# Reshaping a nanobody against a lipocalin-like protein

A loop tyrosine, flanked in sequence by a proline and a glycine, is the landmark of this site on a lipocalin-like domain-containing protein from Prolixibacteraceae. The binder is a nanobody of 114 residues. All structures and binding effects described here come from computation rather than measurement.

Target sequence: MKKLLVFIFMIALLPMTGNSAELTSEKQLVGEWNFNVPSAPYGYEKGTLTIAEKEKKLTGEVKFADGYKIQLKDVSFADGVFKCGLYVDYEYVNLKAKIQDQKMTGTVTSSEGSMELSATRVKAKE

Starting nanobody: DVQLQESGGGLVQAGGSLRLSCAASGSILSFSIVGWWRQAPGKEREFVARIVGQVATYLADSVKGRFTISIDSAENTLALQMNRLKPEDTAVYYCFAYRGRNYWGQGTQVTVSS

A model of the two together, with the target as the first chain:
Amino acid sequence: MKKLLVFIFMIALLPMTGNSAELTSEKQLVGEWNFNVPSAPYGYEKGTLTIAEKEKKLTGEVKFADGYKIQLKDVSFADGVFKCGLYVDYEYVNLKAKIQDQKMTGTVTSSEGSMELSATRVKAKE
Amino acid sequence: DVQLQESGGGLVQAGGSLRLSCAASGSILSFSIVGWWRQAPGKEREFVARIVGQVATYLADSVKGRFTISIDSAENTLALQMNRLKPEDTAVYYCFAYRGRNYWGQGTQVTVSS
């Protein structure tokens, strides 16, 4: 009984107010990014990654250099870490990246292994 | 040690046909992507056709209805059938394969005269 009460209080006392990630961290992610994946198949190495917030949900798309567009799935951002999935052709790949300043660094993971990803924020036009 | 070798290029009149072939030193089925790209002088290399996972076929809009890509697993080759050729199809055509990295053939010249 004491263990259950402590567990309930610990859950209730988890820092709801100390978690600034939702309010400020979404601004770190939302926008347009130029990405580079040097080890990707030719034609998939570069493009733009666009992240938006709609109705408090993160959404996004990847556009490759030839104009091929893919919608992101399961977009999340917490503690400076961006995660999502997407189907590239028939293959589902997972993206995990850390955002610091105006740069994103991370990995794209497929059935053939992990590839390095980097991205830089595109300056928005006013 | 992956080697890709194209054949079947040449000079052809507009409206004609050519069949390109690409031989691989290893099994063609071992690659997750195989395909064809082309490059005209002064232009970037552009996508023509690919097969993904040995089943999914993609063609550039500019060649749909005219070009066909196929794998002949018995001959261990990748083929590109090019019909109704136009002067705009003039380029060096490269065989392409992917297995953790990109592999390219040497290229074969296709020249389409009016």

Residues are numbered sequentially along each chain, without an antibody numbering scheme.

In the starting model, the target's Tyr42 meets the binder's framework residues Trp37, Arg45 and Trp104, along with Phe96 and Asn102 of CDR3. The binder's Ile33 and Tyr98 lie against the neighbouring Pro41, while its CDR2 faces the target's Asp89 and Tyr90. Each trial makes swaps in the incumbent, the best design so far, and is judged against it.

## Trial 1: R50Y + Y98W

With R50Y + Y98W, the binder is predicted to bind worse. In CDR2, Arg50 forms a salt bridge with the target's Asp89 and a hydrogen bond with its Tyr44. In CDR3, Tyr98 hydrogen-bonds to the target's Ser39 backbone and rests against Ala40 and Pro41. The variant has no reliable pose. Losing the positive charge is a plausible cause, but the two swaps cannot be separated.

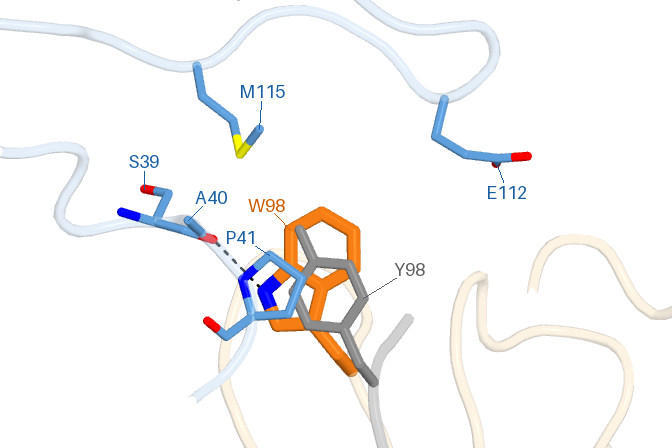
Y98W beside target Ser39, Ala40 and Pro41, with the old side chain gray, the new one orange and target residues blue. Each close-up shows one of several predicted models, with close polar atoms joined by dashes; a bond that most other predictions lack is treated as absent in the text.

## Trial 2: G53W + F96M

G53W + F96M leaves predicted affinity about the same. Gly53 in CDR2 has no lasting contact, whereas tryptophan reaches the target's Glu112. Met96 gives up the contact that phenylalanine makes with the target's Tyr42. Gain and loss may cancel, or both may be minor. The incumbent stays.

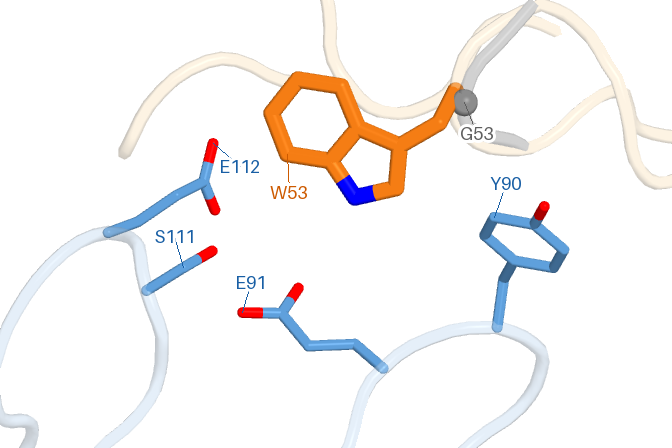
G53W near target Tyr90, Glu91 and Glu112.

## Trial 3: R50L + Y98F + N102D

R50L + Y98F + N102D is expected to make the binder far inferior to the incumbent. Leu50 cannot pair with the target's Asp89, and Phe98 lacks tyrosine's hydrogen-bonding hydroxyl. Asp102 puts a charge where asparagine bonds to the target's Tyr42 backbone. The variant cannot be placed with confidence, and any of these changes could contribute.

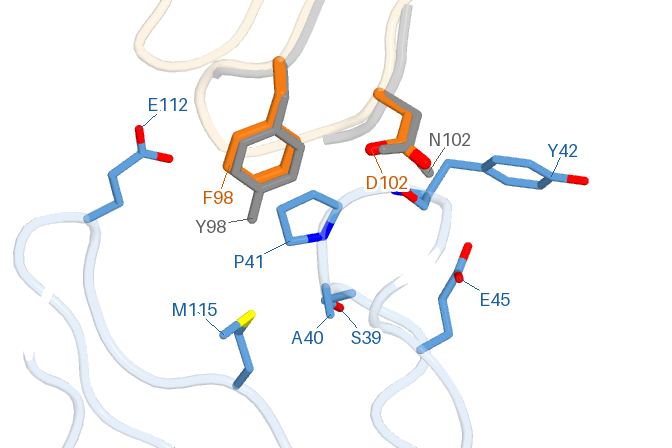
Y98F + N102D, laid onto the incumbent's pose, near target Ser39, Pro41, Tyr42 and Glu45.

## Trial 4: G53R + Y98L

Carrying G53R + Y98L, the binder is predicted to bind far less readily. Arg53 adds bulk and charge at a position without steady contacts. Leu98 has neither a flat ring to lay against the target's Pro41 nor a side-chain donor for Ser39. That loss is a likely cause, though no dependable pose confirms it.

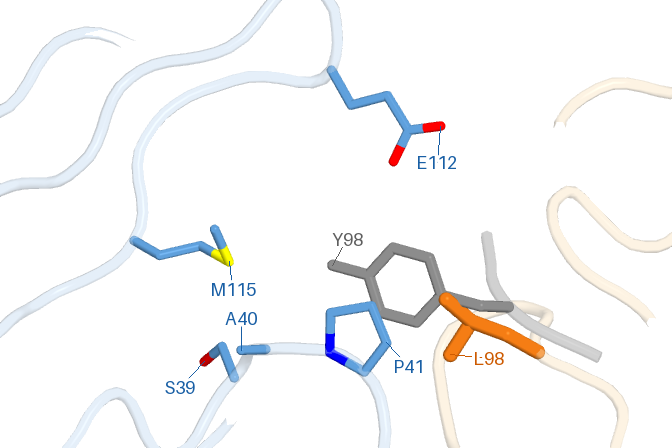
Y98L beside target Ser39, Ala40 and Pro41.

## Trial 5: S32H + Y58I + N102D

If S32H + Y58I + N102D is made, the binder is predicted to bind better. In CDR1, Ser32 hydrogen-bonds to the target's Glu112. The longer histidine bonds to Glu91 instead and leans against Glu112, engaging both acids. Ile58 in CDR2 keeps tyrosine's contact with the target's Asp89.

Asp102 retains its packing and backbone bond with the target's Tyr42, but brings a negative charge close to Glu45. Histidine's reach may outweigh that repulsion, although no swap is tested alone. All three enter the new incumbent.

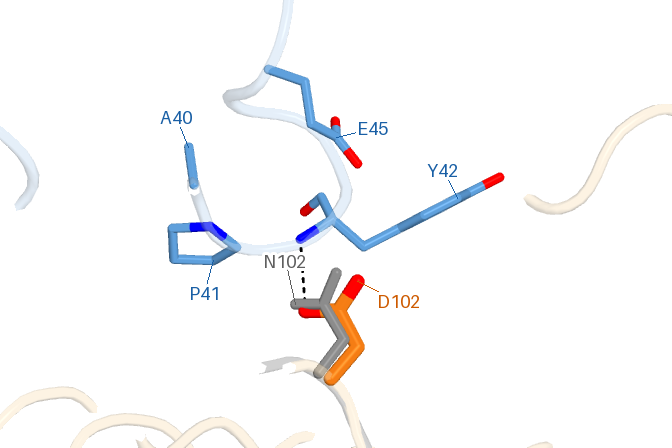
N102D near target Tyr42 and Glu45.

## Trial 6: R50Y + G100Q

R50Y + G100Q sharply lowers predicted affinity. Arg50 touches and hydrogen-bonds to the target's Tyr44 while pairing with Asp89, and neutral tyrosine cannot supply that ion pair. Gln100 adds a side chain in CDR3 where glycine only grazes the target's Ser39. The pose is uncertain, but a repeated setback with Tyr50 casts suspicion on the lost charge.

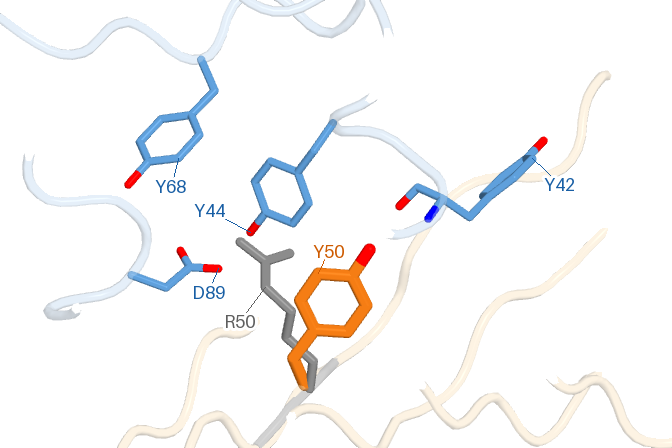
R50Y, laid onto the incumbent's pose, near target Tyr44 and Asp89.

## Trial 7: A56L + I58L + Y98S

In predicted binding, A56L + I58L + Y98S falls far below the incumbent. Leu56 enlarges a CDR2 residue that just brushes the target's Asp89 and Tyr90, and Leu58 reshapes the contact with Asp89. Ser98 keeps a hydroxyl but is probably too short to replace tyrosine along the target's Ser39 to Pro41. No trustworthy pose emerges to apportion the loss.

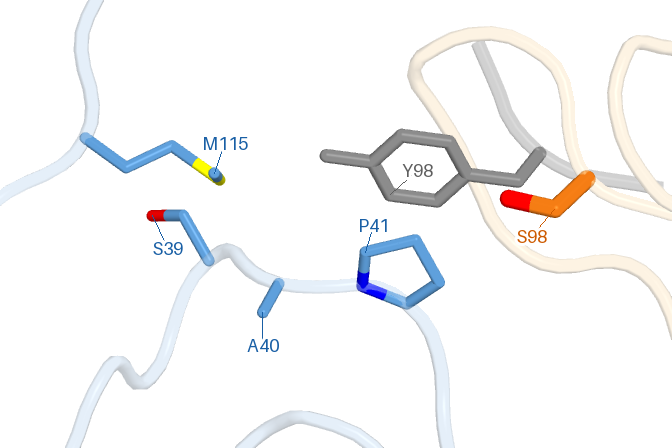
Y98S beside target Ser39, Ala40 and Pro41.

## Trial 8: R50K + Y98E

With R50K + Y98E, the binder is expected to bind much less readily. Lys50 conserves the positive charge facing the target's Asp89. Glu98 replaces the ring against the target's Ala40 and Pro41 with a carboxylate, on a site already rich in acids. This more drastic swap is the likelier cause, although the model settles on no clear pose.

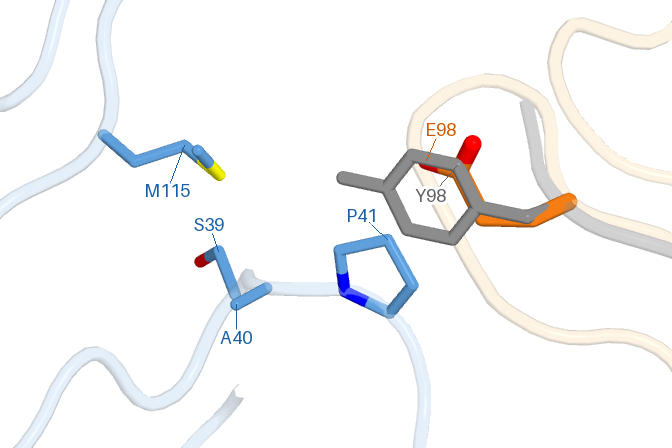
Y98E, laid onto the incumbent's pose, near target Ser39, Ala40 and Pro41.

## Trial 9: Y98W + G100F

If Y98W + G100F is made, the binder is predicted to bind better. Trp98 preserves the bond to the target's Ser39 backbone, presumably through its indole NH, and spreads across Ser39, Ala40, Pro41 and Met115. Where glycine offers almost nothing, Phe100 covers the target's Glu112, Gly113 and Met115. Methionine's flexible, nonpolar side chain suits both rings.

Unchanged binder residues also gain: Arg99 forms a salt bridge with the target's Glu112, and His32 and Val52 settle against Glu91. Both swaps join the incumbent. Since Trp98 is accommodated here, R50Y becomes the stronger suspect in trial 1.

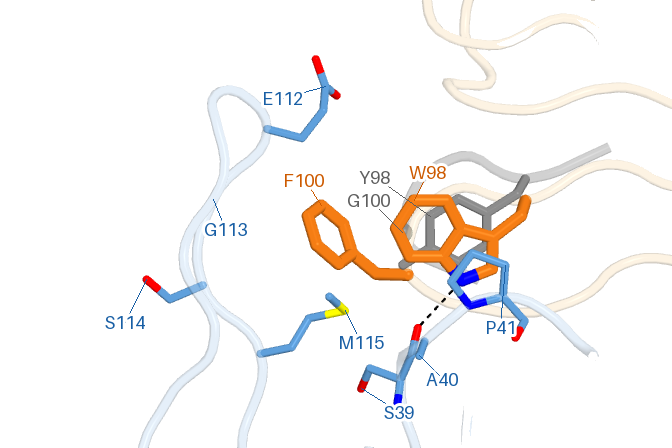
Y98W + G100F near target Ser39 to Pro41 and Glu112 to Met115.

## Trial 10: R50K + D102N

R50K + D102N greatly improves predicted affinity. Lys50 maintains arginine's salt bridge to the target's Asp89 and hydrogen bond to Tyr44, though it no longer packs against that ring. The binder's Val52 also loses contact with Asp89.

The restored Asn102 keeps its hold on the target's Tyr42 and hydrogen-bonds to Glu45, where aspartate faces a like charge. Turning repulsion into a bond is the most evident explanation, but lysine may contribute. Both swaps are carried forward, and Lys50's fit here points to Y98E as the problem in trial 8.

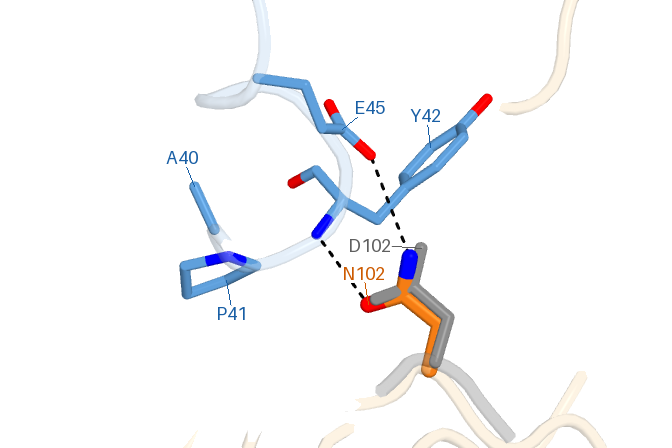
D102N near target Tyr42 and Glu45.

## Trial 11: K50Y + R99Q + F100I

K50Y + R99Q + F100I is predicted to leave the binder far inferior to the incumbent. Tyr50 and Gln99 remove the charges paired with the target's Asp89 and Glu112, while Ile100 replaces the flat ring over Gly113 and Met115 with a branched chain. The variant finds no convincing pose, plausibly because both ends of the acidic patch lose their partners.

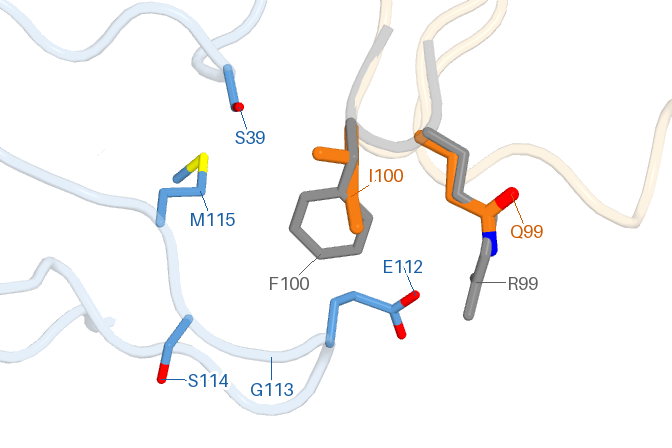
F100I + R99Q, laid onto the incumbent's pose, near target Glu112, Gly113 and Met115.

## Trial 12: F100Y + N102Y

Bearing F100Y + N102Y, the binder is expected to bind far less readily. Tyr100 adds a hydroxyl to the ring beside the target's Met115. Tyr102 puts a large ring where a compact amide bonds to the target's Tyr42 backbone and Glu45. Crowding at 102 is plausible, but without a reliable pose neither swap can be cleared.

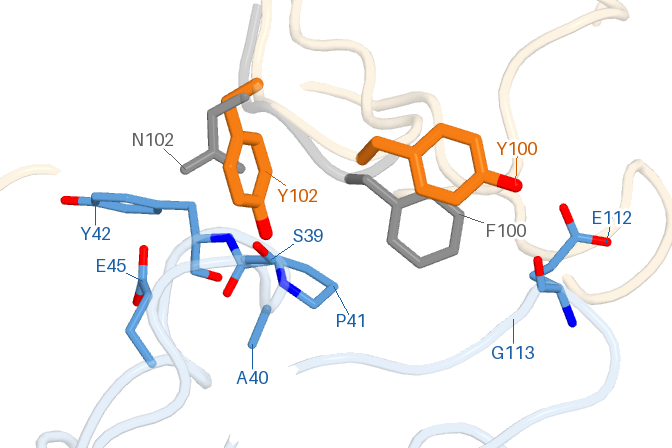
N102Y + F100Y, laid onto the incumbent's pose, near target Tyr42, Glu45, Glu112 and Gly113.

## Trial 13: H32L + R99T

If H32L + R99T is made, the binder is predicted to bind far worse. Leu32 still touches the target's Glu112 but loses histidine's bond and packing with Glu91. Thr99 makes no lasting contact, so the salt bridge to Glu112 disappears. The binder's Val52 also parts from Glu91. These glutamates appear to need polar partners as well as cover.

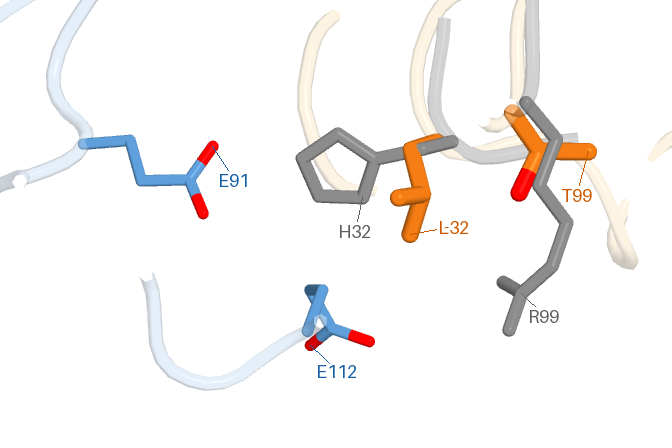
H32L + R99T near target Glu91 and Glu112.

## Trial 14: I33W + F96T + R99K

I33W + F96T + R99K causes a large drop in predicted affinity. Trp33 in CDR1 may crowd the target's Pro41, where isoleucine fits, and Thr96 removes a ring from Tyr42. Lys99 keeps the charge facing the target's Glu112 but shortens its reach. The pose is unresolved, and because Met96 is tolerated in trial 2, losing that ring need not be the cause.

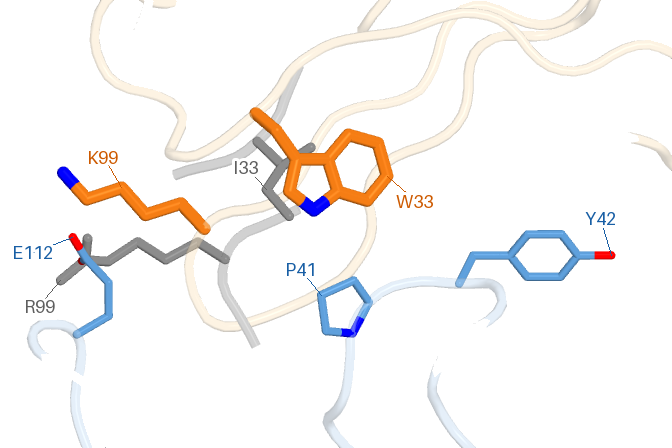
I33W + R99K near target Pro41, Tyr42 and Glu112.

## Trial 15: R99H + N102L

For predicted binding, R99H + N102L ranks far behind the incumbent. His99 is shorter than arginine and usually neutral, making it a poor salt-bridge partner for the target's Glu112. Leu102 resembles asparagine in size but cannot offer side-chain hydrogen bonds near the target's Tyr42 and Glu45. These losses are inferred, since the variant's placement is uncertain.

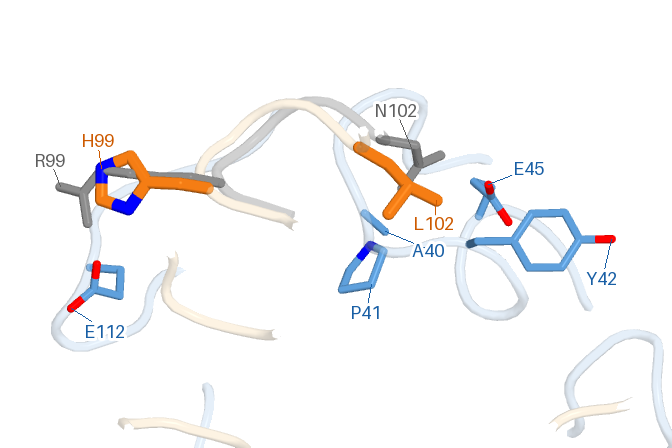
N102L + R99H, laid onto the incumbent's pose, near target Tyr42, Glu45 and Glu112.

## Trial 16: H32S + V52A + W98Y

With H32S + V52A + W98Y, the binder is predicted to bind much less readily. Ser32 bonds to the target's Glu112 again but abandons Glu91. Ala52 also leaves Glu91 and only skims Asp89. Tyr98 holds the target's Ser39 to Pro41 but falls short of Met115.

Although unchanged, the binder's Arg99 loses its salt bridge, and Phe100 loses the target's Gly113 and Met115. This suggests that these contacts support one another. The incumbent stays.

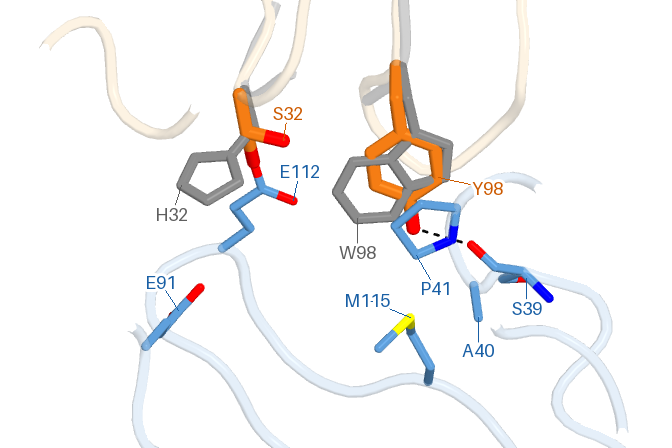
W98Y + H32S near target Ser39, Pro41, Glu91, Glu112 and Met115.

## The resulting design

The overall best is the design from trial 10, which differs from the start by S32H + R50K + Y58I + Y98W + G100F. It is predicted to bind far better than the starting nanobody, with a confidently modelled interface.

Final sequence: DVQLQESGGGLVQAGGSLRLSCAASGSILSFHIVGWWRQAPGKEREFVAKIVGQVATILADSVKGRFTISIDSAENTLALQMNRLKPEDTAVYYCFAWRFRNYWGQGTQVTVSS

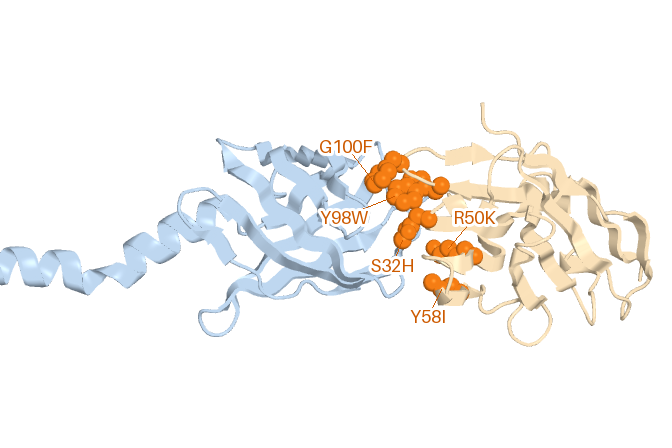
The final complex, with the target pale blue, the binder pale orange and side chains that differ from the start as orange spheres.

## What this target wants from a binder

The predictions favor nonpolar cover for the target's Pro41 and Tyr42, supplied by the binder's Ile33, Trp37, Phe96 and Trp104. They favor a large aromatic hydrogen-bond donor at binder position 98, with Trp98 and Phe100 together extending the interface to the target's Met115.

The target's acids are best met by complementary side chains: lysine or arginine at binder position 50 for Asp89, histidine at 32 for Glu91, arginine at 99 for Glu112, and asparagine at 102 for Glu45 and the Tyr42 backbone. The binder's Val52 and Ile58 add packing along the target's Asp89 to Glu91.

The predictions disfavor uncharged residues at 50 and 99, side chains at 98 that lack a ring or a donor, and bulky or nonpolar residues at 102. An acid at 102 is tolerated but appears less suitable than the amide. Because every trial combines swaps, these preferences are inferences from combinations and may depend on the neighbouring residues.